# Recognizing Kin of IRRE-like protein 3 with a minibinder

The target is Kin of IRRE-like protein 3, or a portion of it: GSSGSSGTLTVNGPPIISSTQTQHALHGEKGQIKCFIRSTPPPDRIAWSWKENVLESGTSGRYTVETISTEEGVISTLTISNIVRADFQTIYNCTAWNSFGSDTEIIRLKEQGSEMSGPSSG

The starting design is a 90-residue minibinder: MIYLLEEIFKKNGFTIKAEKSKRGVIIILRKDKEVENKHLNANYKGIKGAILFNGKFVILFLGPEFLKASEKEQEELLKEMSKKVIEAYQ

A model of the two together, with the target as the first chain:
Amino acid sequence: GSSGSSGTLTVNGPPIISSTQTQHALHGEKGQIKCFIRSTPPPDRIAWSWKENVLESGTSGRYTVETISTEEGVISTLTISNIVRADFQTIYNCTAWNSFGSDTEIIRLKEQGSEMSGPSSG
Amino acid sequence: MIYLLEEIFKKNGFTIKAEKSKRGVIIILRKDKEVENKHLNANYKGIKGAILFNGKFVILFLGPEFLKASEKEQEELLKEMSKKVIEAYQ
Repeated sequence: GSSGSSGTLTVNGPPIISSTQTQHALHGEKGQIKCFIRSTPPPDRIAWSWKENVLESGTSGRYTVETISTEEGVISTLTISNIVRADFQTIYNCTAWNSFGSDTEIIRLKEQGSEMSGPSSG
Repeated sequence: MIYLLEEIFKKNGFTIKAEKSKRGVIIILRKDKEVENKHLNANYKGIKGAILFNGKFVILFLGPEFLKASEKEQEELLKEMSKKVIEAYQ
């Protein structure tokens, strides 16, 4: 079967997080990691986590979480003010809850351009 | 509550730290052995918890419904969550 486009207009259930599981940043610059959340009912809690850290909103150290509601869903952004090498060894998680349950998207951060395998002929 | 978890998890080789707020409880576990990163849900009588395996860390999320639950309900959900965590390493 297929998902999505042929279903009902709204269906209550746990949040569904639809985000690219590999996202990119540049060492030494500001980086952003985004999480797209479709949730009916809307999420009542969203949290970012990495290693032993959890940040639900606002700023803590190098990290800021901002969450915006749009007509297509909720976008939560984790901003890292200054990307360091360790950030590319870190897995970032976006978790959302509503009254029907929870889900987490696991996101790897990759240095932009790190896929250079030598000169490309093409 | 937390003391029950400390005994169980320390016996199983984890360190444990908990943070409580008006939004619920977050419990952070650390073990040098890793399992595949994944998300699990737990539910006791409608009181929900989430378990996230993240490398050497396991994060337990408990919402405001947990804070309003009776001590027995809290203990039963935490026991279910701890069982799921420990079983993932077997």

The site is formed mostly by target strands bearing Arg45, Val54, Asn93, Trp97, Ser102 and Thr104, with Lys51, Glu52 and Glu56 in neighboring loops. The binder meets it with its own strands and loops. All structures and outcomes here are computed, and none has been measured.

Each variant is compared with the working design, the best one so far. Mutated positions always belong to the binder.

## Valine in place of Leu52, lysine in place of Phe61

All told, this variant is predicted to bind far more weakly. In the starting design, Leu52 rests against the target's Asn93 and Thr104, and Phe61 against its Trp97. Shortening one nonpolar side chain and charging the other could both be costly, but the variant has no reliable pose to inspect.

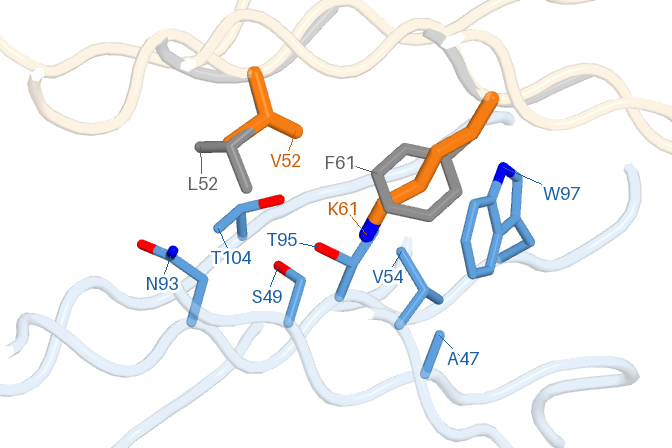
Lys61 and Val52 overlaid on the earlier pose near target Trp97 and Asn93, with old side chains gray, new ones orange and target residues blue. In every panel, a dashed line is a polar contact in that particular model; only those that persist from model to model count as bonds in the text.

## Leucine in place of Ile28, asparagine in place of Phe61

Predicted recognition of the target is much poorer. Ile28 ordinarily lies against the target's Glu52, but again no dependable complex emerges. Both variants so far remove the Phe61 ring, which suggests that it matters, although neither isolates it.

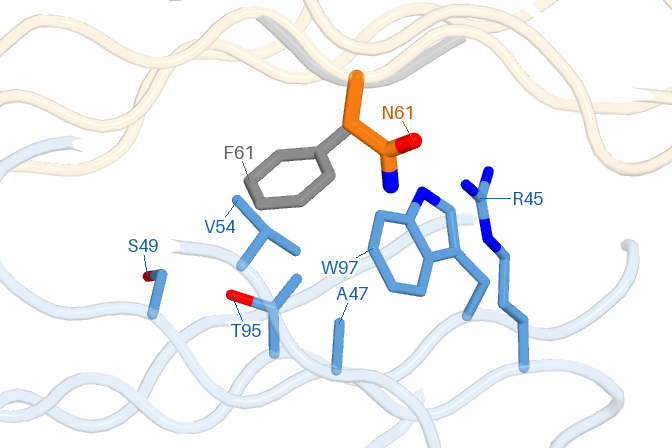
Asn61 overlaid on the earlier pose, near target Val54 and Trp97.

## Asparagine in place of Arg23

Taken on its own, this mutation appears neutral for predicted binding. Arg23 forms a salt bridge with the target's Glu56 but also lies against the like-charged Arg45. Asparagine gives up both while keeping a backbone hydrogen bond to Arg45, so the lost attraction and repulsion may cancel. The starting design stays.

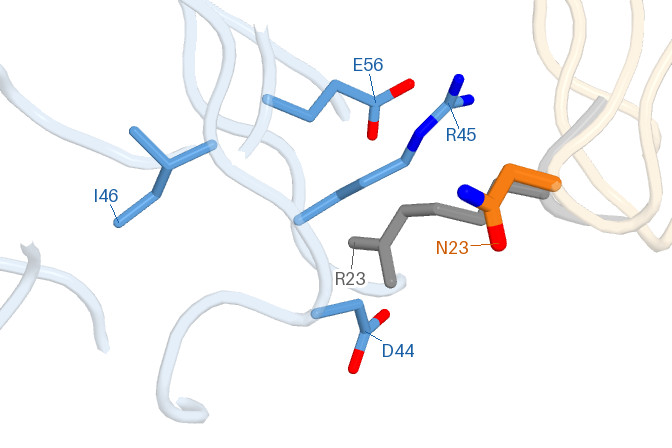
Asparagine in place of Arg23, beside target Arg45 and Glu56.

## Glutamine in place of Glu19, serine in place of Ala50

This variant is predicted to bind more strongly. Ala50 only grazes the target's Trp97 and Ser102, whereas the serine hydroxyl hydrogen-bonds to both. Gln19 brushes the target's Val54, where glutamate had no steady partner. Serine offers the clearer explanation, but the credit cannot be divided. Both mutations enter the working design.

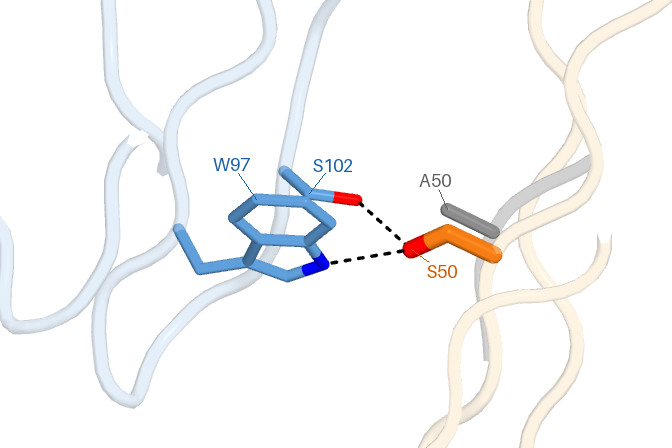
Serine in place of Ala50, beside target Trp97 and Ser102.

## Tryptophan in place of Phe61

Computed recognition is poorer. Phe61 spans the target's Val54 and Trp97; tryptophan keeps Trp97 and reaches Thr95 but leaves Val54. The position seems to need the fit of a phenyl ring, beyond mere aromatic character.

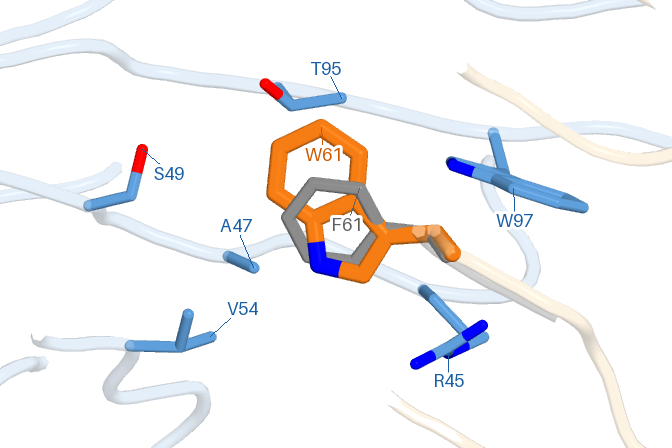
Tryptophan in place of Phe61, among target Val54, Thr95 and Trp97.

## Serine in place of His39, tyrosine in place of Asn54

Together, these mutations appear to disfavor binding strongly in the prediction. His39, on the binder's third strand, hydrogen-bonds to the target's Ser102 and Thr104, while serine scarcely reaches Thr104. On the fourth strand, Tyr54 keeps a bond to the target's Lys51 backbone and adds packing around Trp50 and Ile91, but loses the bond to Asn93. The added surface apparently cannot repay the lost polar pairings.

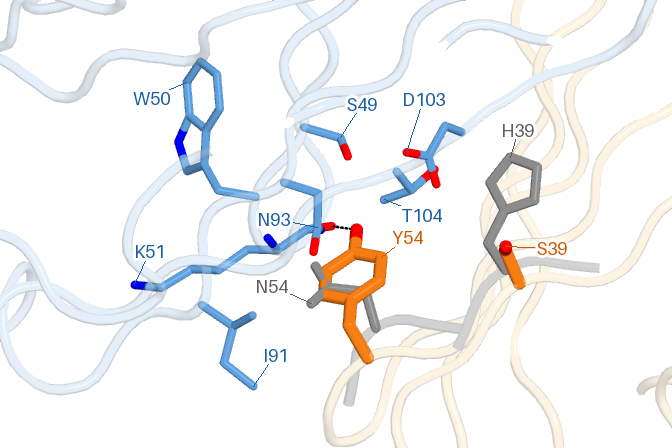
Tyr54 and Ser39 with target Lys51, Asn93 and Thr104.

## Asparagine in place of Arg23, proline in place of Val58

All told, the variant is expected to bind more strongly. Arg23 has no steady partner in the working design, whereas Asn23 settles against the target's Arg45. Neither residue at position 58 makes steady contact. Elsewhere, binder Ile28 gains the target's Val54, and binder Asn37 engages its Asn93 and Ile106. Asn23 was neutral earlier, so proline may help indirectly, though it is not tested alone. Both are carried forward.

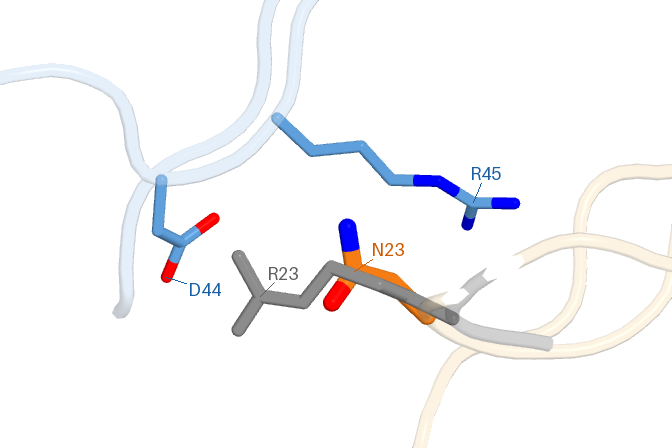
Asparagine in place of Arg23, near target Asp44 and Arg45.

## Glutamine in place of Ile28, phenylalanine in place of Asn37

Modelled recognition is far poorer. Gln28 still touches the target's Val54 and bonds to its Glu52 backbone, but no longer packs against Glu52. In the binder's loop, Phe37 keeps contact with the target's Ile91 and Ile106 but cannot hydrogen-bond to Asn93. Binder Gln19 and Ser21 also lose their bonds to the target's Val54 and Glu56. Either mutation could be responsible.

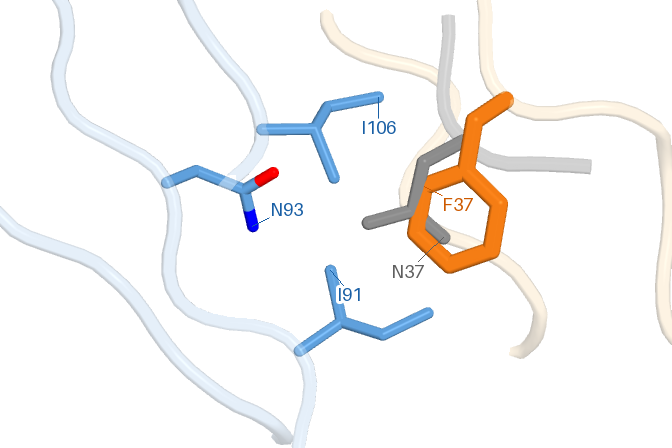
Phenylalanine in place of Asn37, near target Ile91, Asn93 and Ile106.

## Alanine in place of His39

Taken alone, this mutation is predicted to disfavor binding. Alanine touches the target's Thr104 but gives up histidine's hydrogen bonds and its packing along Ser102 and Asp103. As with serine, a short side chain seems unable to cover this stretch.

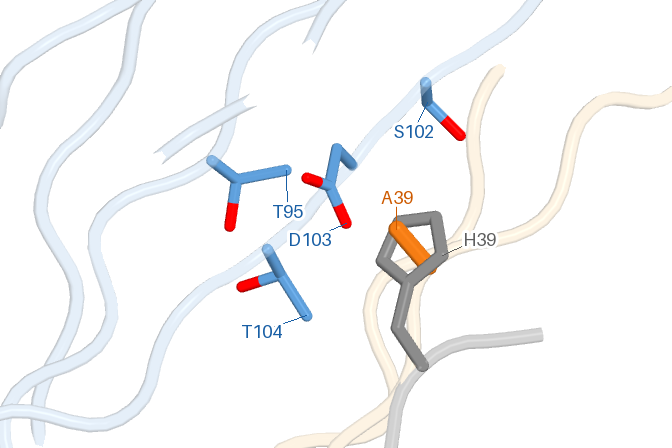
Alanine in place of His39, facing target Ser102, Asp103 and Thr104.

## Methionine in place of Gln19, arginine in place of Ile59

The variant is predicted to bind far more weakly. Both original residues meet the target's Val54, Gln19 by a hydrogen bond to its backbone and Ile59 by packing. Methionine lacks the amide, and arginine brings charge to a nonpolar contact. With no trustworthy pose, these explanations remain inferences.

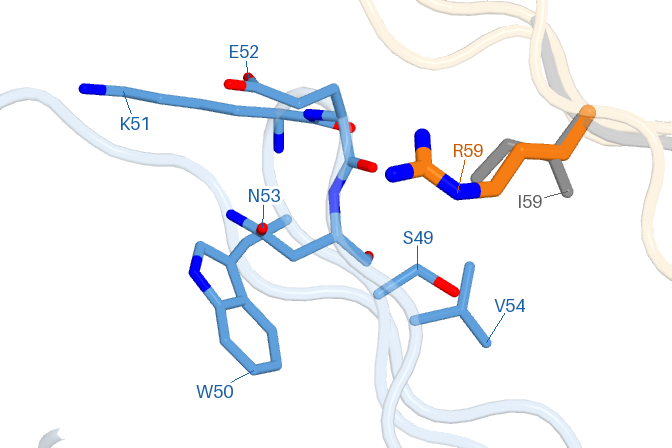
Arg59 overlaid on the earlier pose, near target Glu52 and Val54.

## Asparagine in place of Ile28

Predicted recognition is poorer. From the binder's second strand, isoleucine lies against the target's Glu52 and Val54, which the polar asparagine only skims. Binder Gln19 and Ser21 lose hydrogen bonds too, suggesting that this packing steadies the surrounding interface.

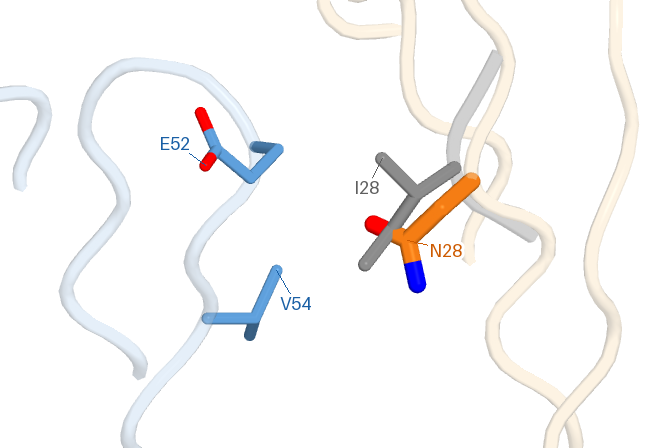
Asparagine in place of Ile28, opposite target Glu52 and Val54.

## Arginine in place of Ser50

On its own, this mutation appears to disfavor computed binding strongly. Arginine forms a salt bridge with the target's Asp44 and still touches Trp97, but serine's hydrogen bonds to Trp97 and Ser102 disappear, as does the bond from binder His39 to target Thr104. A small hydroxyl seems to suit this spot better than a long, charged chain.

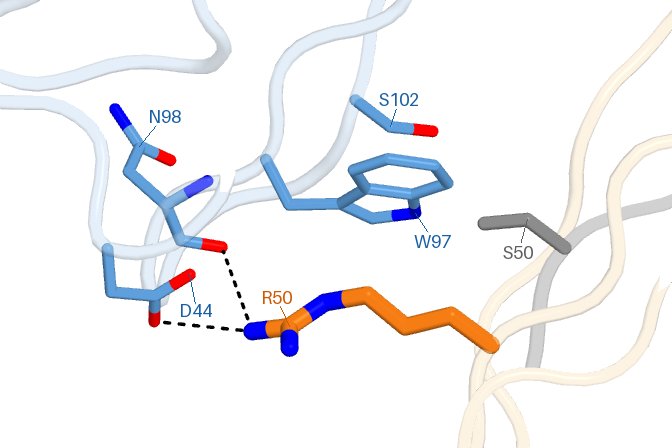
Arginine in place of Ser50, with target Asp44, Trp97 and Ser102.

## Phenylalanine in place of Gly63

This variant is predicted to bind more strongly. The loop glycine hardly touches the target's Arg45, whereas phenylalanine packs against both Arg45 and Trp97. Arginine's flat, charged end and tryptophan's indole are natural partners for an aromatic ring. Binder Phe61 also gains Arg45, although His39 loses its bond to the target's Ser102. Phe63 joins the working design.

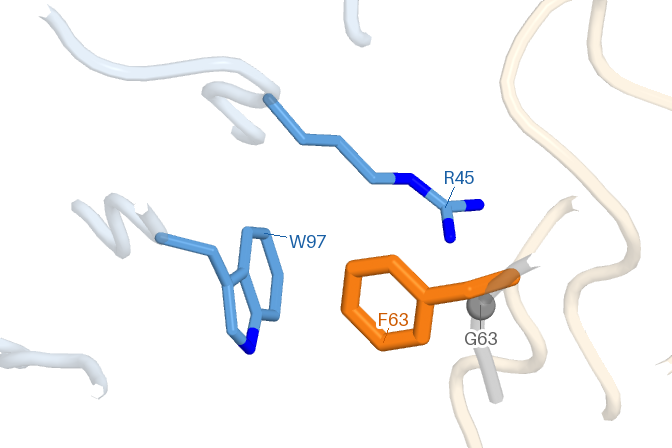
Phenylalanine in place of Gly63, beside target Arg45 and Trp97.

## Leucine in place of Asn23, tyrosine in place of Phe63

Recognition is predicted to be much poorer. Leu23 still touches the target's Arg45, but the backbone hydrogen bond to it and the bond to Glu56 are gone. Tyr63 keeps the target's Trp97 and loses Arg45. Both changes loosen the hold on that arginine, so neither can be singled out.

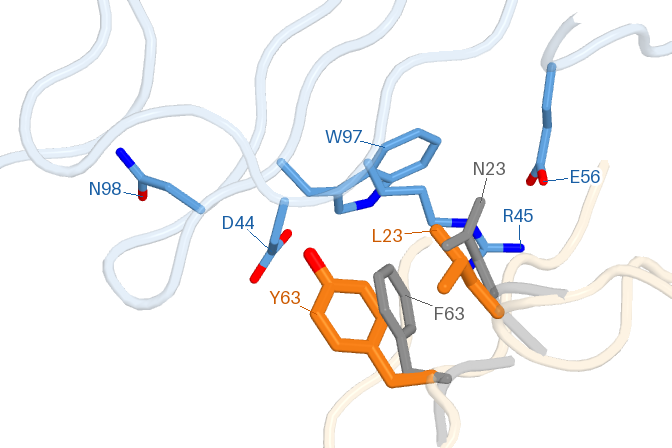
Leu23 and Tyr63 with target Arg45, Glu56 and Trp97.

## Asparagine in place of Ile28, with Phe63 present

Taken on its own, the mutation again appears to disfavor predicted binding. Packing against the target's Glu52 and Val54 dwindles, and binder Gln19 loses its bond to the Val54 backbone. The added ring at position 63 does not seem to make Ile28 dispensable.

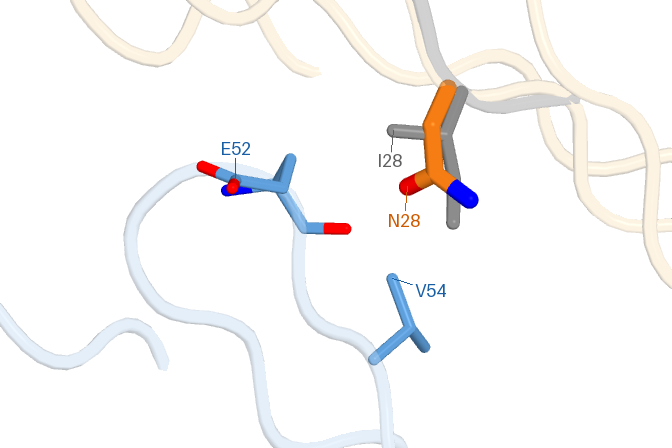
Asn28 in the Phe63 design, opposite target Glu52 and Val54.

## Leucine in place of Ile26

The variant is expected to bind more weakly. Ile26, also on the second strand, touches the target's Val54 and Glu56; leucine keeps only Val54, and binder Gln19 again loses its bond. Since the two are isomers, shape probably matters, and isoleucine's branch near the backbone also suits a strand.

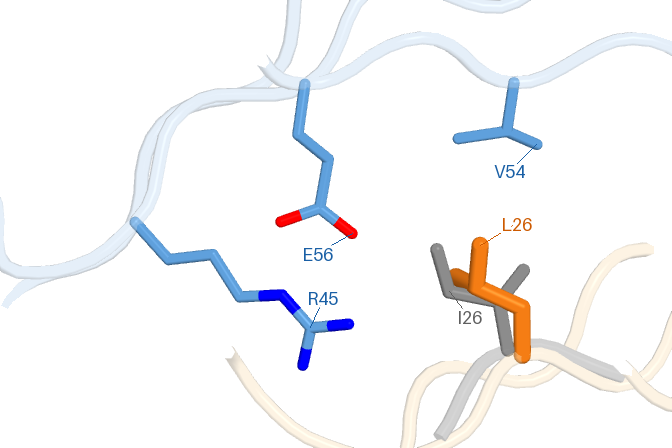
Leucine in place of Ile26, near target Val54 and Glu56.

## Threonine in place of Asn37

Modelled recognition is poorer. Threonine preserves packing against the target's Ile106 but not the hydrogen bond to Asn93. Phenylalanine lost the same bond, which points to a need for the amide's reach and geometry.

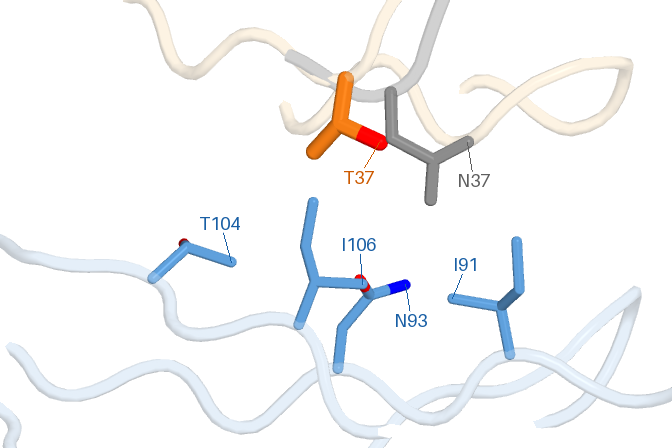
Threonine in place of Asn37, near target Asn93 and Ile106.

## Arginine in place of Ile28, glutamate in place of Ile59

Jointly, these mutations are predicted to disfavor binding strongly. Both isoleucines press on the target's Val54, and charged groups would probably be costly to bury there, even with its Glu52 and Lys51 nearby. No credible pose is available to check this.

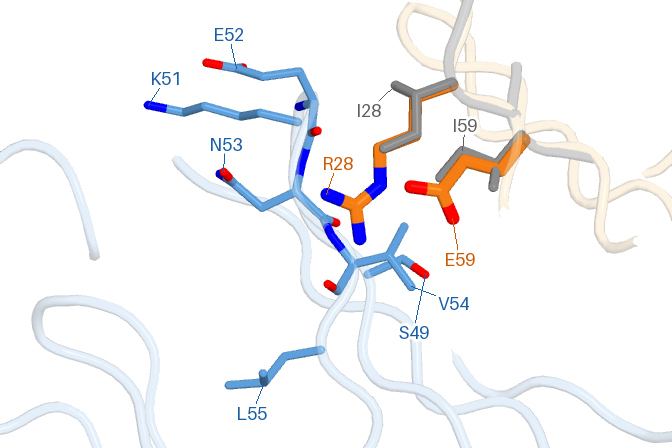
Arg28 and Glu59 overlaid on the earlier pose, near target Lys51, Glu52 and Val54.

## Histidine in place of Ile26, phenylalanine in place of Leu52

All told, this variant is predicted to bind far more weakly. His26 keeps the target's Val54 but loses Glu56, and binder Gln19 loses its bond, as happened with leucine. Phe52 adds the target's Thr104 to the existing Asn93 contact, while binder His39 stops packing on Thr104, perhaps through crowding. The separate effects are unresolved.

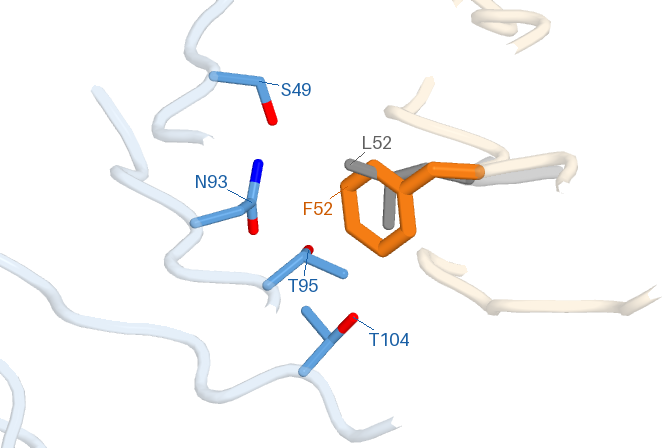
Phenylalanine in place of Leu52, near target Asn93 and Thr104.

## The final design and its interface

The best design carries Gln19, Asn23, Ser50, Pro58 and Phe63. It is predicted to bind far better than the start, with a confidently modelled interface: MIYLLEEIFKKNGFTIKAQKSKNGVIIILRKDKEVENKHLNANYKGIKGSILFNGKFPILFLFPEFLKASEKEQEELLKEMSKKVIEAYQ

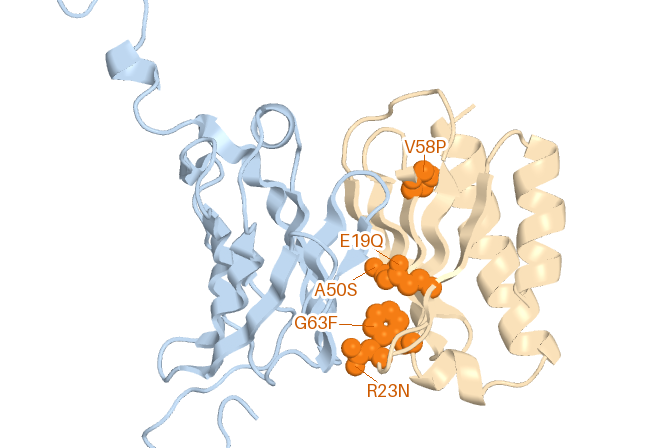
The final complex, with the target pale blue, the binder pale orange and the changed side chains as orange spheres.

The predictions favor nonpolar packing in two areas. Around the target's Val54, the binder places isoleucines at 26, 28 and 59. Against the target's Arg45 and Trp97, it places phenylalanines at 61 and 63, with Phe61 also reaching Val54 to link the areas.

Around these, the predictions favor uncharged polar side chains of suitable length. Binder Ser50 bonds to the target's Trp97, His39 covers its Ser102 and Thr104, and Asn37 and Asn54 pair with its Asn93. Binder Gln19 meets the target's Val54 backbone, and Asn23 its Arg45 and Glu56. Support for positions 19, 54 and 59, and for the benefit of Asn23 and Pro58, comes only from paired mutations.

On these predictions, a design should avoid polar or charged groups in place of the isoleucines around Val54, larger side chains at 50 and 61, short ones at 39, and changes that sacrifice the hydrogen bonds to Asn93.